Target: the DUF6876 domain-containing protein from Bacteria.

Target sequence: MQTAHEADHMTPEDLEHNLGQFYGTEQYHRLGPMLLTDGAYYLAQQAGAFWLMDAIAAAQPLLLLHPKYGRDLAEYQFWTLTVNSDRSAELLCERDTDQPVLKALVKFTDFPLQTIKLYVEGGVILLPSEH

Starting binder, a minibinder: MKEDKIIKIIEDFIEYFNETYFKKKKELKKKKGLTKEEIEEELRKLLKEMTLSLQKALKIFKKKGIDIQ

In silico complex, binder last:
Amino acid sequence: MQTAHEADHMTPEDLEHNLGQFYGTEQYHRLGPMLLTDGAYYLAQQAGAFWLMDAIAAAQPLLLLHPKYGRDLAEYQFWTLTVNSDRSAELLCERDTDQPVLKALVKFTDFPLQTIKLYVEGGVILLPSEH
Amino acid sequence: MKEDKIIKIIEDFIEYFNETYFKKKKELKKKKGLTKEEIEEELRKLLKEMTLSLQKALKIFKKKGIDIQ
């Protein structure tokens, strides 16, 4: 088995291909108060994206207590990371399609894809292909 | 248009998480003698420390935020 340290991140094309192979999960992986599906865990490991998962997890207490959005966000959350050519990024949380709740600025990331979408449902972070 | 304090706090700590994490990652990668596994362990420790510190701050905010309105 090849070690991952010499290929810190897979090529974007390989990573995108492998992410598309997750249609559901066989187990859940604990990350603090949240669970990751097999696909979300794979992303966290292979793209060096535990920081992204932890940021989403840390947002949950205040999001779920939000007087206006908390009820919708307890049911579903749509998270999108978009990476710009200068390695800055935006992290967007929506309560539904085109209904943004927050947009956080990321000054720098080495995340290997231009964009990634994650869903949060019932305390679980999952890939759209697993939903 | 009124500012949403809860949303702003979330946005600010995400920015803090990212900046702190990637500064540490860059620092660790410049050190010789650290394996990839050692770097990942240090970064996981940093994430845990930031999360615990945030949980303490959020506990205080939750009490005050609810009482404000």
């Amino acid at each position: 088995m090849q070690t991952a340290h010499e290929a810190d991140h897979m090529t974007p094309e390989d990573l995108e291909h492998n992410l598309g192979q997750f249609y559901g999960t066989e187990q859940y992986h604990r990350l603090g108060p949240m669970l990751l599906t097999d696909g979300a865990y794979y992303l966290a490991q292979q793209a060096g994206a535990f920081w992204l998962m932890d940021a989403i997890a840390a947002a949950q207490p205040l999001l779920l207590l939000h007087p206006k959005y908390g009820r919708d966000l307890a049911e579903y959350q749509f998270w999108t990371l978009t990476v710009n050519s200068d390695r800055s990024a935006e992290l967007l949380c929506e309560r539904d399609t085109d209904q943004p709740v927050l947009k956080a600025l990321v000054k720098f990331t080495d995340f290997p894809l231009q964009t990634i979408k994650l869903y949060v449902e019932g305390g679980v972070i999952l890939l759209p292909s697993e939903h | 248009m009124k500012e949403d304090k809860i949303i702003k706090i979330i946005e600010d700590f995400i920015e803090y998480f990212n900046e702190t994490y990637f500064k540490k990652k860059k620092e660790l990668k410049k050190k010789k003698g650290l394996t990839k596994e050692e770097i990942e362990e240090e970064l996981r420790k940093l994430l845990k420390e930031m999360t615990l510190s945030l949980q303490k701050a959020l506990k205080i905010f939750k009490k005050k935020g609810i009482d404000i309105q």

Every structure and every verdict below is a prediction model's opinion of the interface; none of it was measured in a lab.

The first trial makes two neighboring replacements on the binder's first helix: phenylalanine in place of Tyr21 and isoleucine in place of Phe22. In the starting design, Tyr21 lies against the target's Trp51, while Phe22 touches the target's Trp51, Phe108, Thr109 and Asp110. The pair is predicted to destabilize the complex strongly, and the model no longer settles on a trustworthy placement for the binder. The likelier culprit is the loss of the aromatic ring at position 22, since phenylalanine at 21 removes only a hydroxyl, but the pair cannot be split. The starting design remains the baseline.

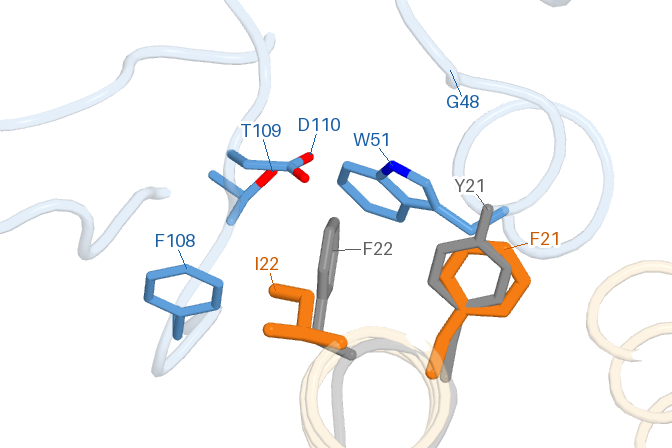
Phenylalanine at 21 and isoleucine at 22 (orange) over the old side chains (gray), with the target's Trp51, Phe108, Thr109 and Asp110 in blue; the variant is laid onto the earlier pose. Only one of the repeated predictions is pictured each time, with dashes for its possible hydrogen bonds; a bond that most other predictions lack is treated as absent in the text.

The second trial moves up the same helix, with isoleucine in place of Phe13 and glutamate in place of Ile14. Phe13 rests on the target's Ala58 and Ala59; Ile14 sits among the target's Ala55, Trp79, Leu91 and Ala104. Again the complex is predicted to be strongly destabilized, with no reliable pose to read contacts from. A plausible reason is that glutamate brings a negative charge into nonpolar surroundings, though the change at 13 may contribute. The baseline is unchanged.

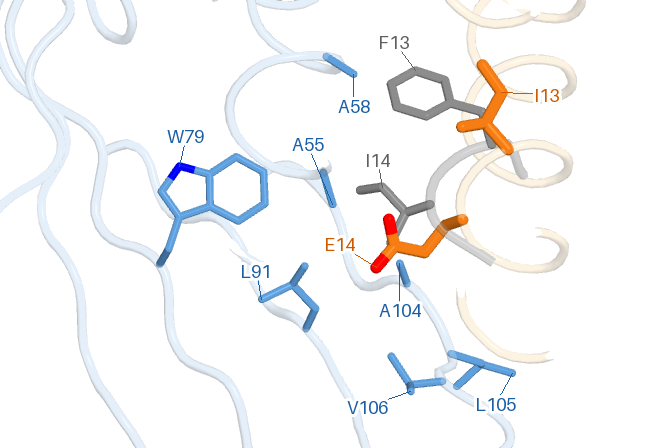
Isoleucine at 13 and glutamate at 14, laid onto the earlier pose, near the target's Ala55, Ala58, Trp79, Leu91 and Ala104.

The third trial puts alanine in place of Asn18 on the first helix and tyrosine in place of Phe61 on the second. Asn18 touches the target's Val106, and its side chain hydrogen-bonds to the backbone of the target's Phe108. Phe61 touches the target's Leu62. Together the replacements are predicted to stabilize the complex, and both carry forward into the new baseline. Ala18 gives up the hydrogen bond but now meets the target's Trp51 as well as Val106, while Tyr61 keeps Leu62. Small, nonpolar alanine may simply suit these nonpolar neighbors better, though the share owed to each replacement is unknown.

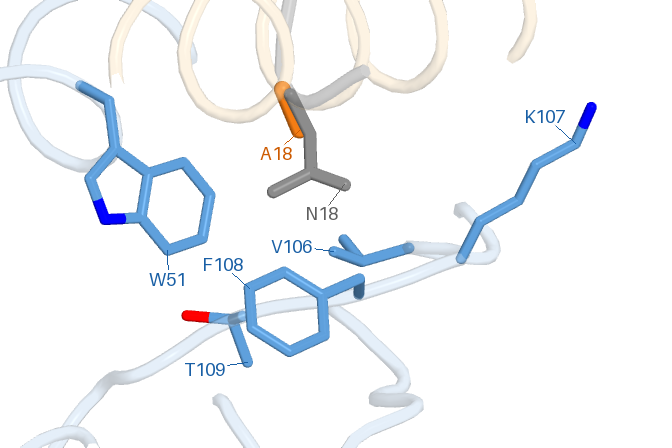
Alanine in place of Asn18, with the target's Trp51, Val106 and Phe108.

The fourth trial works on the second helix: alanine in place of Leu47 and leucine in place of Lys62. Leu47 touches the target's Phe50, Trp51 and Asp54, whereas Lys62 has only marginal contact with the target's Leu65. The pair is predicted to stabilize the complex, so both replacements join the baseline. The contacts don't explain why: Ala47 keeps only Asp54, Leu62 is still at the margin of Leu65, and the binder's Ile14 loses the target's Trp79.

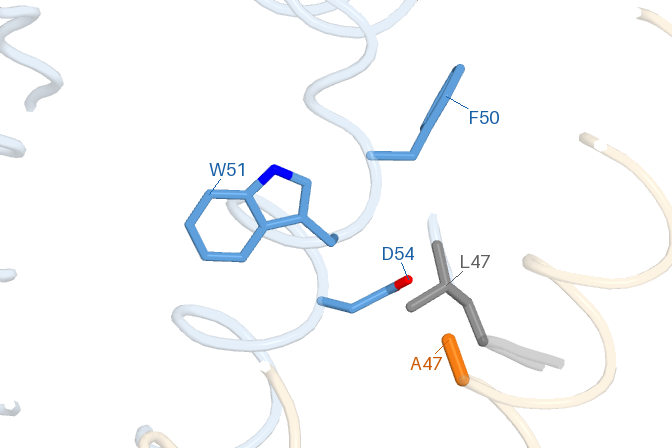
Alanine in place of Leu47, with the target's Phe50, Trp51 and Asp54.

The fifth trial returns to position 21 with a single replacement, arginine in place of Tyr21, the residue lying against the target's Trp51. This is predicted to destabilize the complex, and the baseline stands. Arg21 still reaches Trp51, but the neighboring Phe22 loses the target's Trp51, Thr109 and Asp110. A long, charged side chain is probably a poor stand-in for an aromatic ring here.

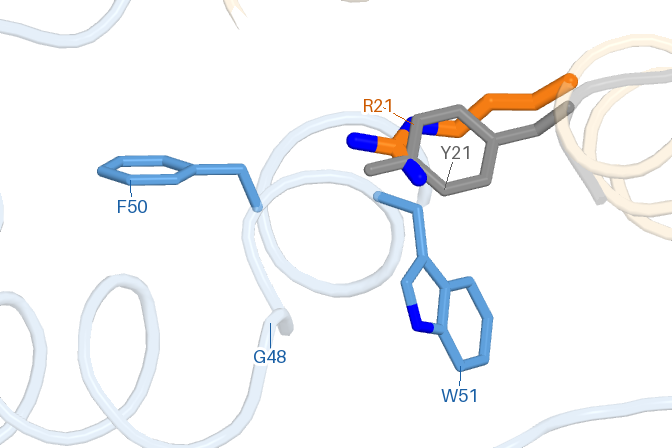
Arginine in place of Tyr21, with the target's Gly48, Phe50 and Trp51.

The sixth trial places methionine at two first-helix positions, in place of Glu11 and in place of Phe13. Glu11 touches the target's Leu102 and Lys103, and its side chain hydrogen-bonds to the backbone of Lys103; Phe13 touches the target's Ala58. The pair is predicted to destabilize the complex and is not kept. Met11 adds contact with the target's Ala104 but cannot replace the hydrogen bond, which may be part of the cost. Met13 still touches Ala58. Nearby, the binder's Phe17 trades the target's Trp51 for Ala58, and Ile14 regains Trp79.

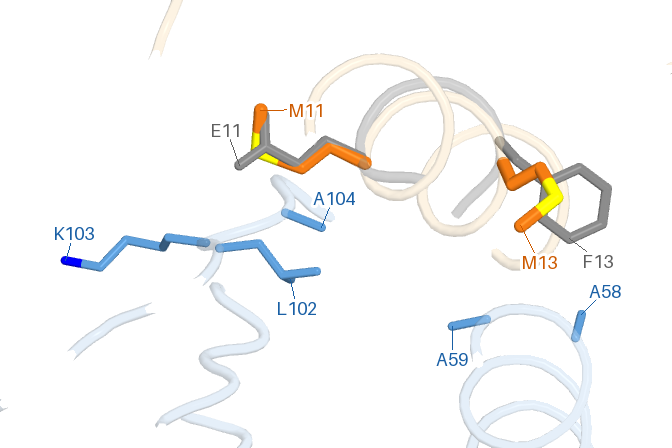
Methionine in place of Glu11 and Phe13, with the target's Ala58, Ala59, Leu102, Lys103 and Ala104.

The seventh trial is histidine in place of Glu3, near the start of the first helix, where the glutamate has no steady contact with the target. The complex is predicted to be about as stable as before, and the baseline stays. His3 finds no steady contact either, which fits the lack of effect.

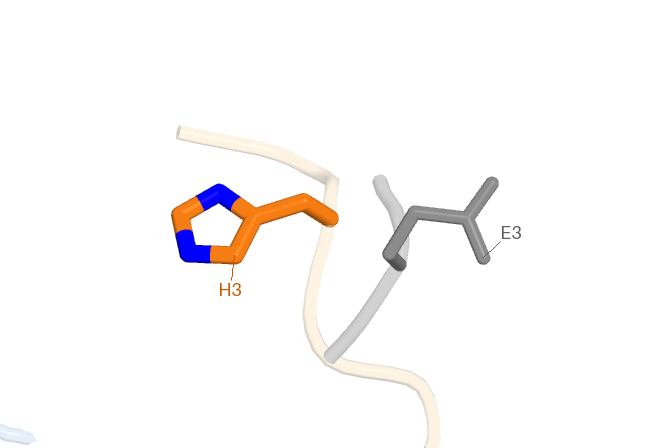
Histidine in place of Glu3, with no target residue close enough to be drawn.

The eighth trial is histidine in place of Arg44 on the second helix, where the arginine touches the target's Phe50. Predicted stability hardly moves, so the baseline is retained. His44 loses Phe50 and gains nothing steady, suggesting that the arginine's contact was worth little.

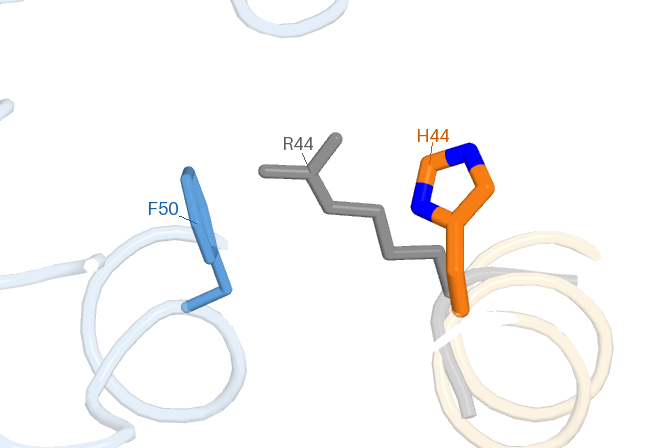
Histidine in place of Arg44, with the target's Phe50.

The ninth trial is isoleucine in place of Leu62, late in the second helix and at the margin of the target's Leu65. The model sees no real difference in stability, and leucine stays in the baseline. Ile62 has the same slight contact, as expected from a side chain of equal size and similar polarity.

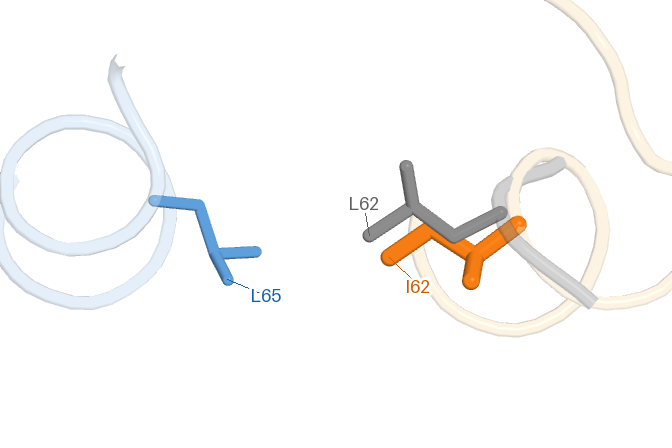
Isoleucine in place of Leu62, with the target's Leu65.

The tenth trial puts valine at two positions: in place of Phe17 on the first helix and in place of Ala47 on the second. Phe17 touches the target's Trp51, Asp54 and Ala55; Ala47 touches Asp54. Together they are predicted to destabilize the complex, and neither is adopted. Val17 keeps only Ala55, while Val47 holds Asp54 and adds the target's Phe50. Gains by the binder's Ile14 on Trp79 and Lys25 on Asp110 don't rescue the design. Valine is probably too small to fill phenylalanine's place, though the change at 47 is not ruled out.

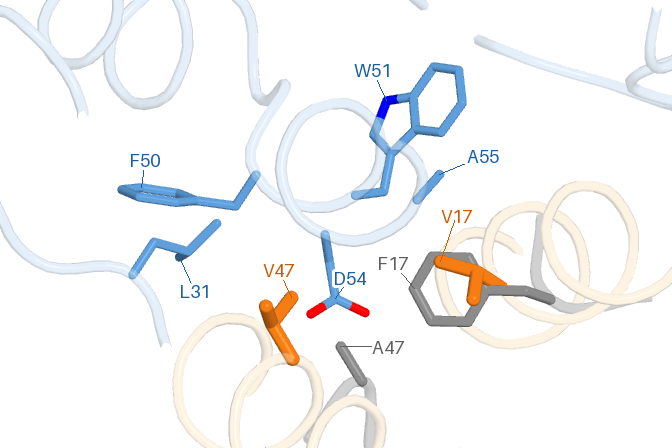
Valine in place of Phe17 and Ala47, with the target's Phe50, Trp51, Asp54 and Ala55.

The eleventh trial combines tyrosine in place of Glu15 with glutamine in place of Lys26, both on the first helix. Glu15 touches the target's Ala104 and Leu105, and its side chain hydrogen-bonds to the backbone of Leu105; Lys26 touches the target's Phe108. Stability is predicted to be essentially unchanged, and the baseline holds. Tyr15 gives up the hydrogen bond and Ala104 but keeps Leu105 and adds Lys107, while Gln26 has only a light touch on Phe108. Elsewhere, the binder's Leu62 gains Leu65, as Glu19, Arg44 and Ala47 lose contacts with Lys107, Phe50 and Asp54. Gains and losses may roughly cancel.

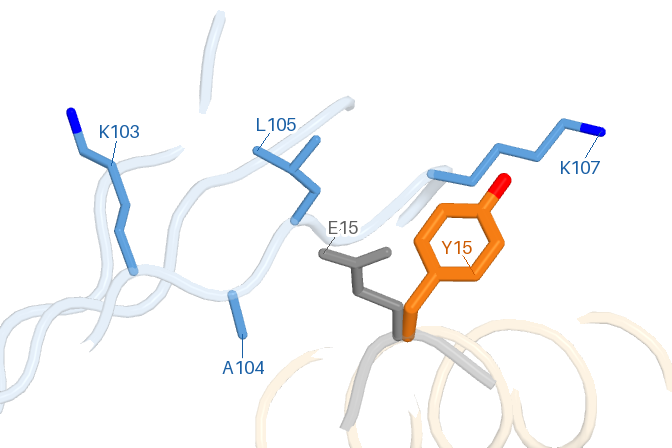
Tyrosine in place of Glu15, with the target's Lys103, Ala104, Leu105 and Lys107.

The twelfth trial puts asparagine in place of Phe22 and glycine in place of Lys26. Phe22 touches the target's Trp51, Phe108, Thr109 and Asp110, and Lys26 touches Phe108. The pair is predicted to destabilize the complex, and the baseline remains. Asn22 forms a side-chain hydrogen bond to the backbone of Phe108 but loses the phenylalanine's broad packing, and Gly26 has no steady contact. One polar link probably doesn't repay the lost aromatic surface, though glycine may add to the harm.

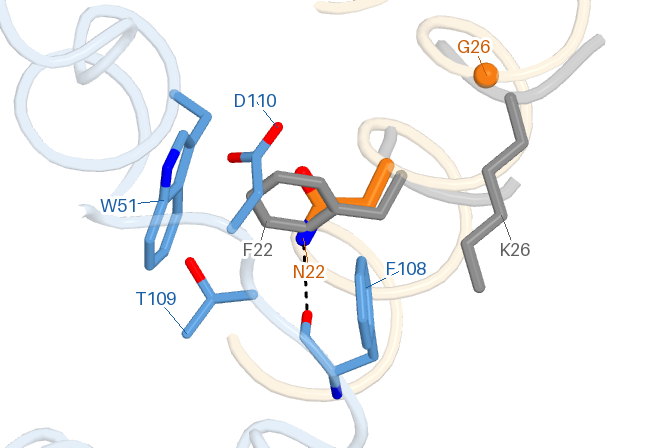
Asparagine in place of Phe22 and glycine in place of Lys26, with the target's Trp51, Phe108, Thr109 and Asp110.

The thirteenth trial pairs alanine in place of Lys25 on the first helix with phenylalanine in place of Leu62 on the second. Lys25 forms a salt bridge with the target's Asp110, and Leu62 is marginal to Leu65. The model predicts no meaningful change in stability, so the baseline is kept. Ala25 touches nothing steadily, but the binder's Lys29 picks up a salt bridge with Asp110, which may cover the loss. Phe62 makes firmer contact with Leu65, while Ala47 loses Asp54.

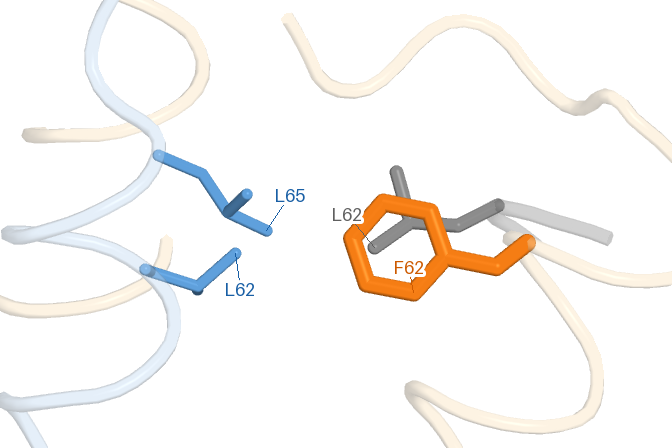
Phenylalanine in place of Leu62, with the target's Leu62 and Leu65.

The fourteenth trial puts alanine in place of Tyr21 and glutamate in place of Arg44. Tyr21 touches the target's Trp51, and Arg44 touches Phe50. The complex is predicted to be strongly destabilized, and the baseline is untouched. The whole binder shifts: Ala21 still touches Trp51, and Glu44 gains a hydrogen bond to the target's Tyr41, yet the binder's Asp4 and Ile6 lose the target's His66. Losing the aromatic ring at 21 is a likely factor, but the two replacements are not separated.

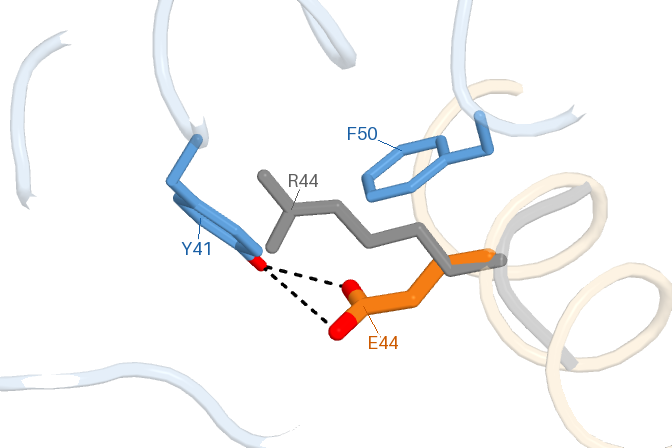
Glutamate in place of Arg44, with the target's Tyr41 and Phe50; the old binder is laid onto the new pose.

The fifteenth trial swaps two first-helix acids for their neutral amides: glutamine in place of Glu11 and asparagine in place of Glu19. Glu11 touches the target's Leu102 and Lys103 and hydrogen-bonds through its side chain to the Lys103 backbone; Glu19 forms a salt bridge with the target's Lys107. Predicted stability is about level, and the baseline persists. Gln11 keeps all of its predecessor's contacts, and Asn19 exchanges the salt bridge for a side-chain hydrogen bond to the Lys107 backbone. Preserved polar contacts may be why little changes.

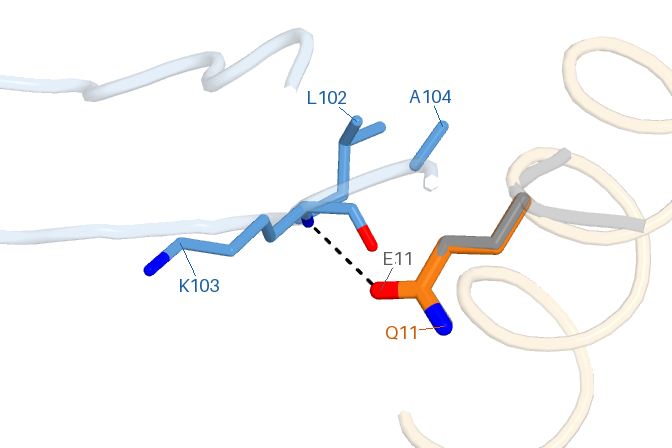
Glutamine in place of Glu11, with the target's Leu102, Lys103 and Ala104.

The sixteenth trial is asparagine in place of Ile6, on the first helix, where the isoleucine touches the target's Leu62 and His66. This single replacement is predicted to stabilize the complex, and it enters the baseline. Asn6 keeps Leu62 but loses His66, as does Asp4, and Ile7 loses Val101. Meanwhile the second helix gains: the binder's Leu54, Leu58 and Leu62 now touch the target's Ala58, Pro61 and Leu65. Those extra nonpolar contacts may account for the benefit, though why asparagine brings them about is unclear.

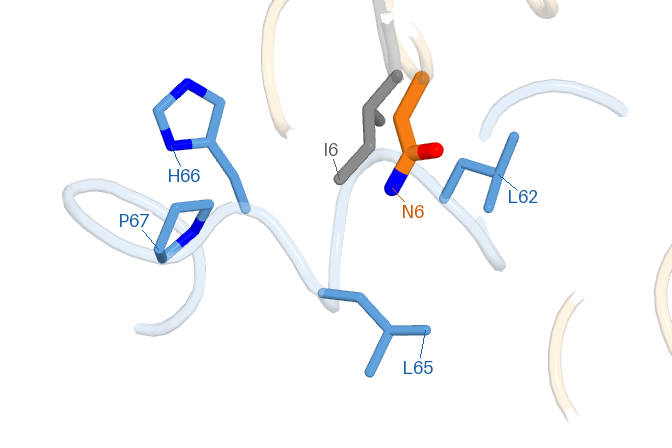
Asparagine in place of Ile6, with the target's Leu62, Leu65, His66 and Pro67.

The seventeenth trial joins arginine in place of Tyr21 with histidine in place of Arg44. Tyr21 touches the target's Trp51, and Arg44 now only grazes Phe50. The pair is predicted to destabilize the complex strongly, so the baseline stays put. Arg21 still reaches Trp51, and His44 merely grazes the target's Leu31 and Asp54. The binder's Glu15 loses its salt bridge with Lys107, and Ile14 loses Ala55. As before, a charged chain seems a poor substitute for the aromatic one at 21.

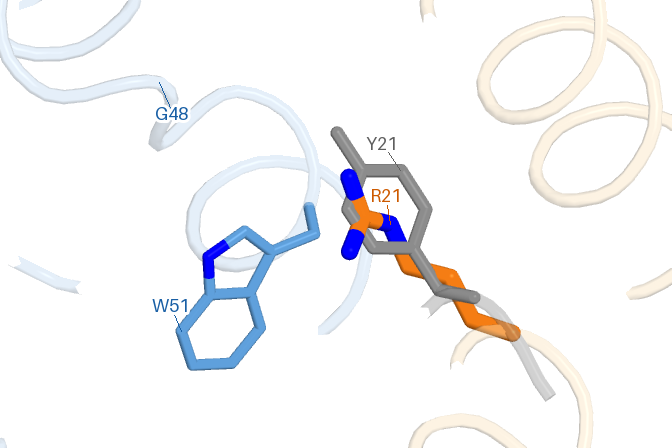
Arginine in place of Tyr21, with the target's Gly48 and Trp51.

The best design overall is therefore the baseline set in the sixteenth trial. It differs from the start by Asn6, Ala18, Ala47, Tyr61 and Leu62, and is predicted to be far more stable in complex than the starting design.

Final binder: MKEDKNIKIIEDFIEYFAETYFKKKKELKKKKGLTKEEIEEELRKLAKEMTLSLQKALKIYLKKGIDIQ

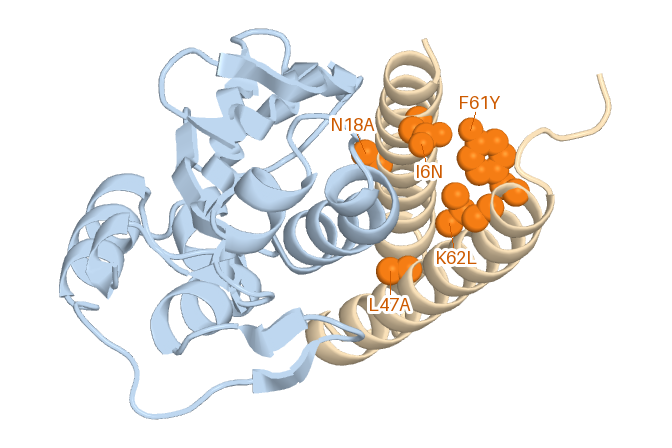
The whole final complex, with the target in pale blue, the binder in pale orange, and the side chains that differ from the start as orange spheres.

What the predictions favor for this target is a first helix with a firm nonpolar and aromatic face. Tyr21 and Phe22 sit at the target's Trp51, with Phe22 also reaching Phe108. Arginine alone at 21 costs stability, and every other replacement tried at 21 or 22 belongs to a pair that does too. Phe17, Phe13 and Ile14 also look worth keeping large and nonpolar, though their evidence comes only from pairs. Position 11 seems to want a side chain that can hydrogen-bond to the Lys103 backbone: glutamate and glutamine both do, while methionine appears in a losing pair.

Smaller or more polar is sometimes better. Asparagine at 6 helps by itself; alanine at 18 and at 47 each arrives in a helpful pair. On the second helix, position 62 accepts leucine or isoleucine equally, and phenylalanine in a neutral pair, so a nonpolar side chain near the target's Leu65 is a reasonable choice. Positions 3 and 44 tolerate histidine, and the salt bridge from Lys25 to Asp110 looks replaceable when Lys29 is nearby.

The things to avoid are a charged side chain in place of Tyr21, and probably also an acid at 14, a shrunken side chain at 17, and the loss of the aromatic ring at 22.